Side-chain changes in a minibinder against a Sulfolobaceae HAD family hydrolase

The starting design was an 83-residue minibinder that laid its first and third helices across a mostly helical patch of a HAD family hydrolase from Sulfolobaceae. The structures here were predicted, and every statement about binding was inferred from them rather than measured.

Target sequence: MSYIITLINTLVKLPNSNTIIDQIKSSDKYYRIEINVDDVTPYDDIYYLEELSYRGRIYIATNLPKKTAYDILNKFNIDAFISNVISAEEPKAFTNNPNYFNYLLKITNLKTGYFITANDLSISVAKSFGLKTIFLDRDGKKSSVNSLKKLVEITSKSYVDSKIGDSALRCS

Starting binder: NLSEAVRMFRKFLNGLIKKYKAAYAKHGAAAAKIPFFRQNLAASKRANDRIRKFIEENGGAEADIAEFKRLAKKYKALEKAMQ

Computed backbone of the complex, before any changes:
């Protein structure tokens, strides 16, 4: 099964992310988000993406421009584990807009998958499109899934039982 | 599949080597102490060990095994350079 993972607050940190999220929530239309990639830092568990990548394809869902998202992925040398970045820039719709997920499912050719995010901006919309939503609670107060390590543990049972394709990830 | 695993390892390891060379040009041997490079080297070791174990248990296409062996040598050279 594929993983759709948001970037800011989920894999990486950005000091003014809450302000950006609030602006997105209050906006009626898409606008280009500008950030300084130098301000972006990773969560210390980010390299568990390597282990996830052997279990299924990983897509990044983001409100950032596509180039900006790839610059972040390259900064931390994690672009190798990512099949594609699906940016709000492409459909001109932020991730709390149903048009974003209509576009995402079309371009990825997915019927379903895991949708993992550390904020509540897009969870209900993603769920309405049949995605299996997982809230990654970086504070550890609202959910037992509080790290990428725990995400790997939770999704491993479903992956093993489902026999998803000819993945190279079935290591004994 | 093995081909995809080898392709991901190649891209990750080549990215690490490129970044390490640039950091070494700026900082010399001190570059190896930067947490980013220690973390990436550790992730490279895990990928190398996982692919090796997969091949030992399941085999694979001759081309994929040959490419993995080439990448494993590159990983070992990087590991030694970062001591």
């Amino acid at each position: 099964m594929s993983y759709i993972i948001t970037l800011i607050n989920t894999l990486v940190k950005l000091p003014n992310s809450n302000t950006i999220i609030d602006q997105i929530k209050s906006s009626d239309k898409y606008y280009r988000i500008e950030i300084n990639v130098d301000d972006v830092t990773p969560y210390d568990d980010i390299y568990y993406l390597e282990e996830l990548s052997y279990r299924g394809r990983i897509y990044i869902a983001t409100n950032l421009p596509k180039k900006t998202a790839y610059d972040i992925l390259n900064k931390f040398n994690i672009d190798a584990f990512i099949s594609n970045v699906i940016s709000a820039e492409e459909p001109k719709a932020f991730t709390n807009n149903p048009n974003y997920f209509n576009y995402l499912l079309k371009i990825t050719n997915l019927k379903t998958g895991y949708f993992i995010t550390a904020n509540d901006l897009s969870i209900s919309v993603a769920k309405s499109f049949g995605l299996k939503t997982i809230f990654l609670d970086r504070d550890g107060k609202k959910s037992s899934v509080n790290s990428l390590k725990k995400l790997v543990e939770i999704t491993s049972k479903s992956y093993v039982d489902s026999k998803i394709g000819d993945s190279a990830l079935r290591c004994s | 599949n093995l081909s995809e695993a080898v392709r991901m390892f190649r891209k990750f390891l080549n990215g690490l080597i490129k970044k390490y060379k640039a950091a070494y040009a700026k900082h010399g041997a001190a570059a190896a102490k930067i947490p980013f490079f220690r973390q990436n080297l550790a992730a490279s070791k895990r990928a190398n060990d996982r692919i090796r174990k997969f091949i030992e248990e399941n085999g694979g296409a001759e081309a994929d095994i040959a490419e993995f062996k080439r990448l494993a040598k590159k990983y070992k050279a990087l590991e030694k350079a970062m001591q």

On binder helix 1, Glu4 and Lys11 formed salt bridges with target Arg57 and Asp79, while Ala5 and Met8 lay against target Tyr54. Binder Phe12 sat among target Tyr47, Asn77 and Phe81, and binder Lys19 hydrogen-bonded to target Asn74. From helix 3, Phe36 met target Phe76 and Asn77, Gln39 and Asn40 met target Tyr47, and Arg50 paired with target Glu50. Each step mutated the binder, starting from the best design so far, called the current lead.

1. Leu16Arg/Glu57Lys was predicted to diminish binding sharply. Binder Leu16, on helix 1, had only grazed target Asn77, and Glu57, on helix 3, had no stable partner. The variant could not be placed reliably. A long, charged side chain may have disturbed the contacts around target Asn77, but the two mutations were not tested separately.

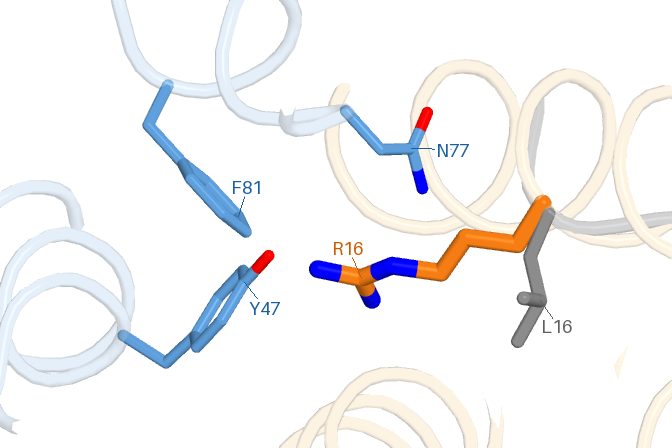
Leu16Arg overlaid on the earlier pose, with the old side chain gray, the new one orange, and target Tyr47, Asn77 and Phe81 blue. Throughout, dashed lines are the polar contacts of just the one model drawn; the discussion ignores those that don't recur across predictions.

2. Lys19Leu was strongly disfavored by the calculation. This helix 1 lysine had hydrogen-bonded to both the backbone and side chain of target Asn74 and rested against target Asn77. A leucine side chain cannot donate hydrogen bonds, which probably explains why no convincing binding mode remained.

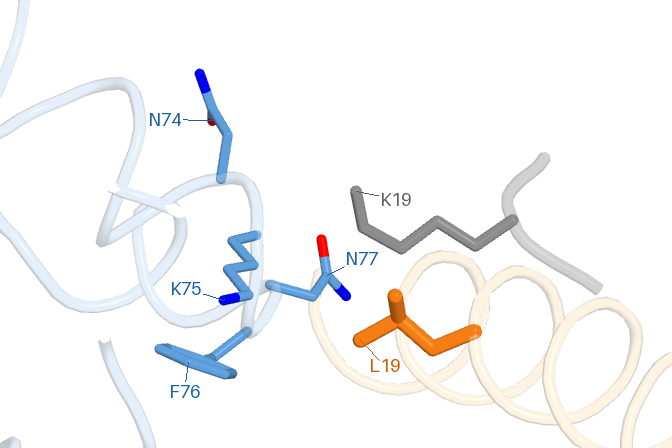
Lys19Leu beside target Asn74, Lys75, Phe76 and Asn77.

3. Ala47Glu made the design far less likely to bind, by the model. The helix 3 alanine had brushed target Glu50 and Tyr54, and the variant had no dependable pose. Repulsion between the new carboxylate and target Glu50 is a plausible cause.

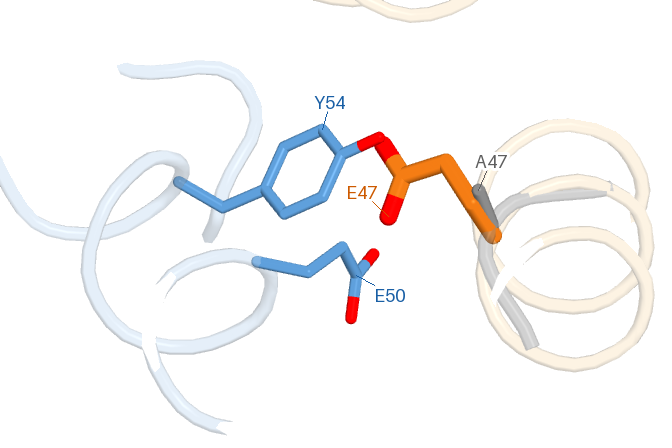
Ala47Glu overlaid on the earlier pose, near target Glu50 and Tyr54.

4. Glu57His improved predicted binding and became the current lead. Neither side chain at this helix 3 position held a steady contact with the target, and binder Met8 actually loosened against target Tyr54. The contacts do not explain the gain.

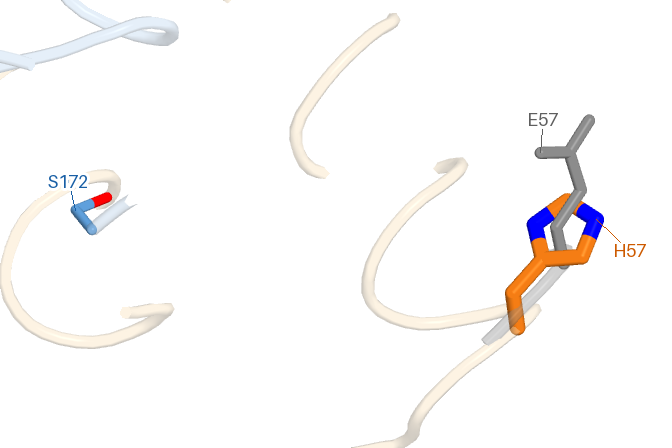
Glu57His with target Ser172.

5. With Ala5Met/Phe12Gln, predicted binding was greatly reduced. In the current lead, binder Ala5 only skimmed target Tyr54, whereas Phe12 lay against target Tyr47, Asn77 and Phe81. The model could not settle on a placement. Losing the aromatic ring may have cost this design too much packing, though the effects of the two helix 1 mutations could not be separated.

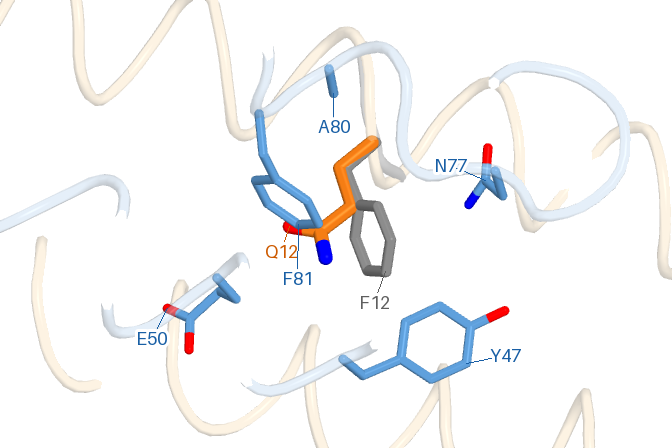
Phe12Gln overlaid on the earlier pose, among target Tyr47, Glu50, Asn77, Ala80 and Phe81.

6. Met8Arg/Ile51Lys was heavily disfavored by the calculation. Binder Met8 had lightly touched target Ser53, Tyr54, Ala80 and Phe81, and Ile51 had just reached target Tyr54 from helix 3. No reliable complex emerged. Charged groups are costly to withdraw from water, so two of them may have suited this largely nonpolar patch poorly.

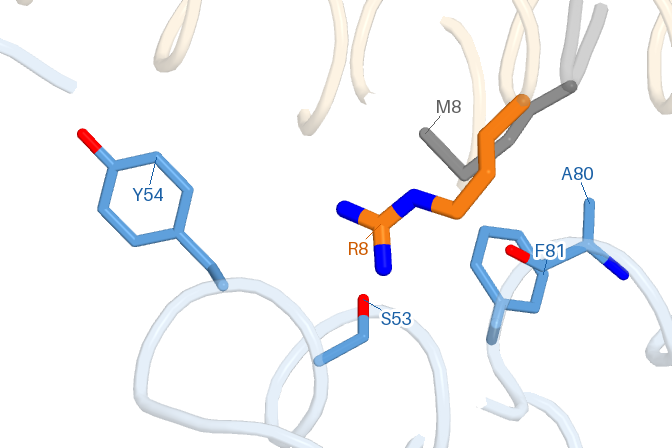
Met8Arg with target Ser53, Tyr54, Ala80 and Phe81.

7. Phe12Ile was predicted to diminish binding severely. Isoleucine kept the backbone hydrogen bond to target Asn77 and leaned on target Ala80 and Phe81, but lacked the ring's packing against target Tyr47 and Asn77. Binder Asn40 also let go of target Tyr47, and Lys11 lost its salt bridge to target Asp79, although binder Met8 and Phe36 gained some packing. In this background, the ring seemed to support the contacts around target Tyr47.

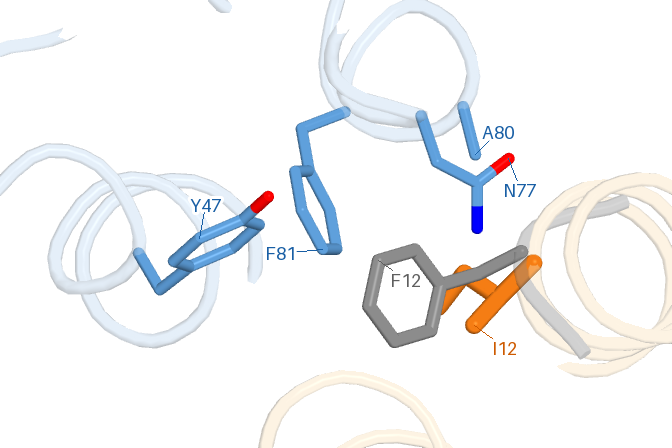
Phe12Ile among target Tyr47, Asn77, Ala80 and Phe81.

8. Phe12Tyr/Gln39Glu left the design much less likely to bind, by the model. Both original binder residues had rested against target Tyr47, from different helices, and the variant's position was uncertain. The added hydroxyl may have crowded the site, or the new charge may have been unwelcome near target Asp44.

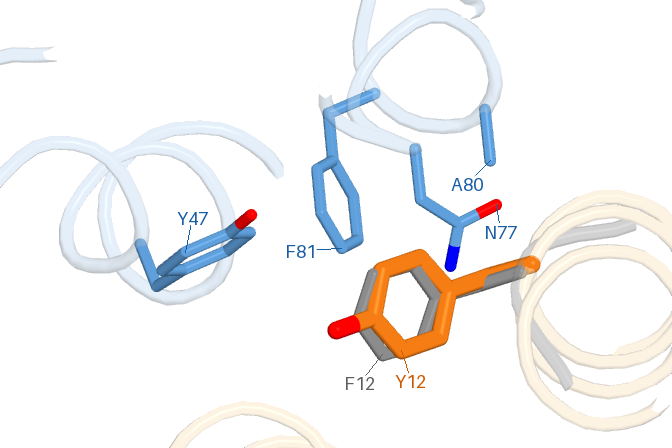
Phe12Tyr overlaid on the earlier pose, with target Tyr47, Asn77, Ala80 and Phe81.

9. Glu4Tyr/Asn40Trp reduced predicted binding by a wide margin. Binder Glu4 had paired with target Arg57, and Asn40 had hydrogen-bonded to target Tyr47 and Asn77. Tyrosine cannot keep the salt bridge, and tryptophan is a bulky substitute for a small bridging amide. Either could account for the lack of a trustworthy pose.

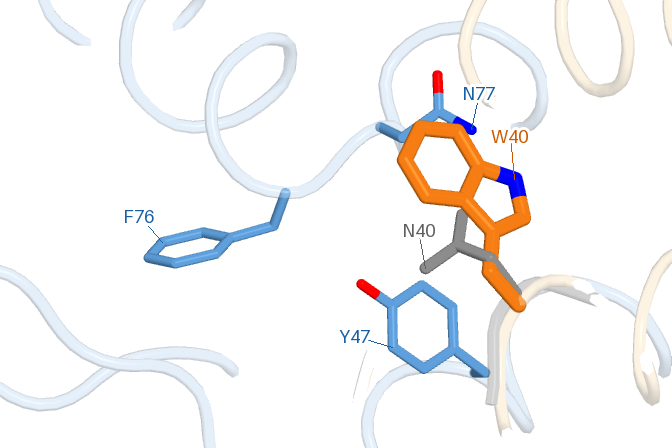
Asn40Trp overlaid on the earlier pose, beside target Tyr47, Phe76 and Asn77.

10. Arg46Gly/Ala47Met was predicted to boost binding, and both helix 3 mutations joined His57 in the current lead. Glycine gave up a salt bridge to target Glu50, but methionine reached further than alanine and settled against target Glu50 and Phe81. Binder Met8 also gained packing against target Tyr54 and Phe81. A flexible, uncharged side chain at binder position 47 may fill space without the repulsion suspected for glutamate, though methionine was not tested alone.

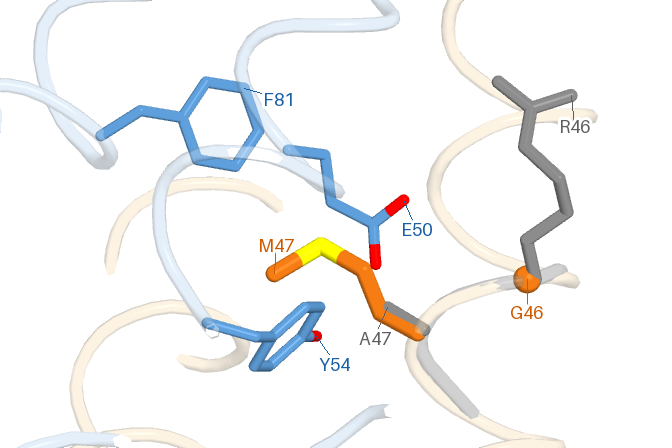
Arg46Gly/Ala47Met with target Glu50, Tyr54 and Phe81, the old binder overlaid on the new pose.

11. Ala5Met left predicted binding essentially unchanged and was not kept. Alanine had grazed target Tyr54 and Leu169. Methionine made firmer contact with that tyrosine, while binder Phe12 lost its packing against target Ala80, perhaps an even trade. This tolerance casts suspicion on Phe12Gln in step 5, although the background differed.

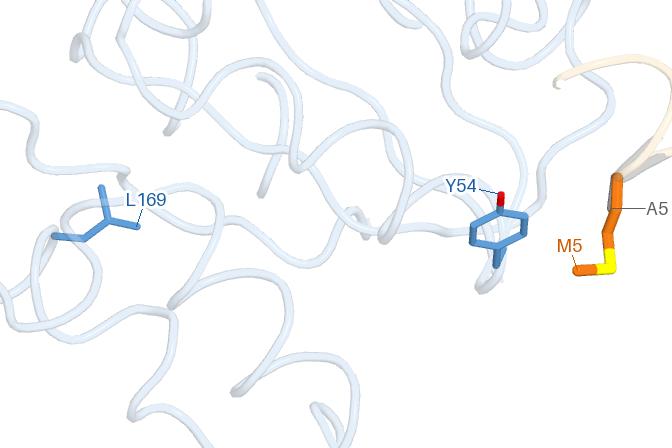
Ala5Met near target Tyr54 and Leu169.

12. Asn40Gln/Lys53Val was disfavored by the calculation. Glutamine still lay against target Tyr47 and hydrogen-bonded to target Asn77, but lost the hydrogen bond to the tyrosine. Binder Met8 and Phe12 shed packing too. Position 53, also on helix 3, had no stable target contact either way. The longer amide may have fitted less well, or valine, a poor helix former, may have unsettled the binder.

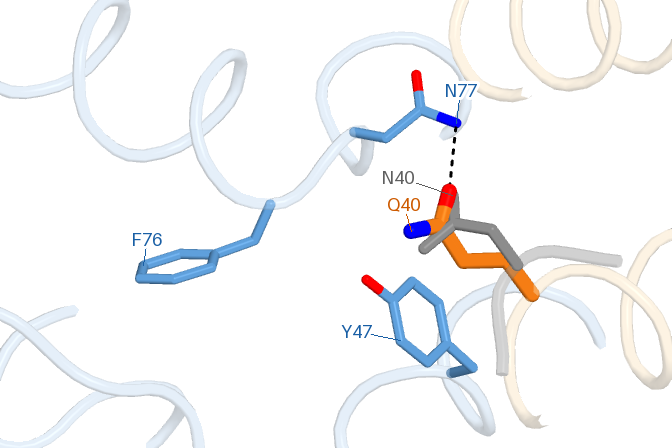
Asn40Gln with target Tyr47, Phe76 and Asn77.

13. Ala43Val/Gly46Arg was more likely to bind, by the model, and became the current lead. Where alanine had made no lasting contact from helix 3, valine nestled against target Tyr47 and Glu50. The restored arginine recovered its salt bridge to that glutamate, now with binder Met47 alongside. Both packing and charge pairing may have contributed, and the glycine from step 10 was evidently dispensable.

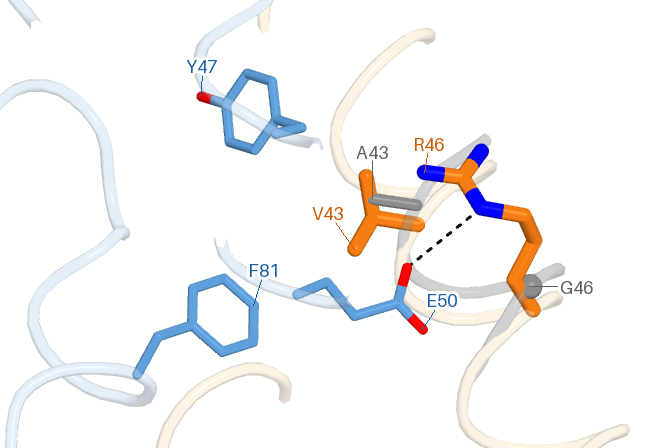
Ala43Val/Gly46Arg beside target Tyr47, Glu50 and Phe81.

14. Gln39Met/Phe54Leu made little difference to predicted binding, so the current lead stayed. Methionine lay against target Tyr47 as glutamine had, suggesting that this contact did not need an amide. Further along helix 3, leucine lost the phenylalanine's contact with target Ala168. Either both effects were small or they cancelled.

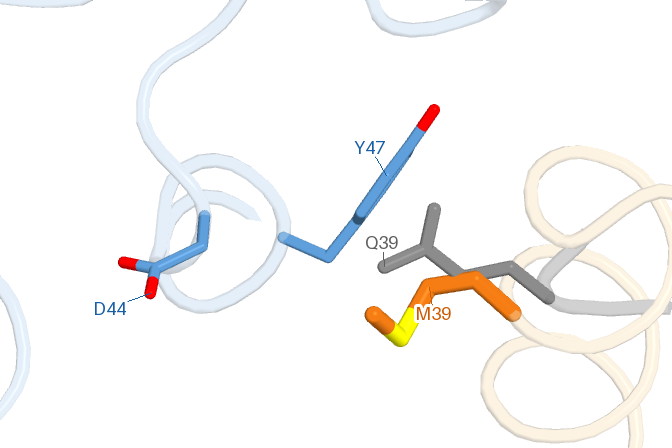
Gln39Met near target Asp44 and Tyr47.

15. After Phe12Gln/Phe36Ile, predicted binding was about the same, and neither mutation was carried forward. Binder Gln12 kept the backbone hydrogen bond to target Asn77 and packing against target Phe81, but no longer packed against target Asn77 or Ala80. Binder Ile36 still met target Phe76. Binder Lys19 traded a hydrogen bond to target Asn74 for one to Asn77, and binder Glu4 lost its salt bridge. The contrast with step 5 suggests that Val43 and Met47 had made the binder less dependent on its Phe12 ring, although the accompanying mutation also differed.

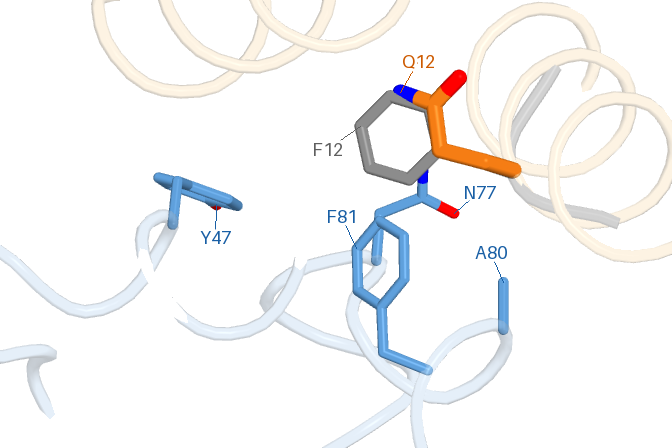
Phe12Gln among target Tyr47, Asn77, Ala80 and Phe81.

The best design overall came from step 13 and differed from the start by Ala43Val/Ala47Met/Glu57His. The calculation favored it strongly over the starting design and placed its interface with confidence.

Final binder: NLSEAVRMFRKFLNGLIKKYKAAYAKHGAAAAKIPFFRQNLAVSKRMNDRIRKFIEHNGGAEADIAEFKRLAKKYKALEKAMQ

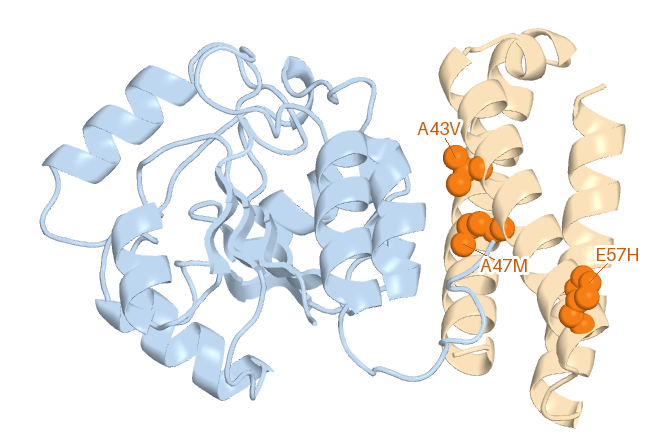
The final complex, with the target pale blue, the binder pale orange, and the side chains from Ala43Val/Ala47Met/Glu57His as orange spheres.

For this target, the predictions favor nonpolar side chains at binder positions 8, 43 and 47, covering target Tyr47, Tyr54 and Phe81. Phenylalanine is the safest choice at binder position 12, although glutamine was tolerated in one later combination. The favored polar anchors are binder Lys19, bonding to target Asn74, and the short amide of Asn40, bridging target Tyr47 and Asn77. Around them, binder Glu4, Arg46 and Arg50 complement the charges of target Arg57, Glu50 and Glu51. Histidine is preferred to glutamate at binder position 57, for no visible reason.

The predictions argue against leucine at binder position 19, isoleucine at 12 and an acid at 47. Less certainly, because the evidence came from paired mutations, they also discourage positive charges at 8, 16 and 51 and larger side chains at 40.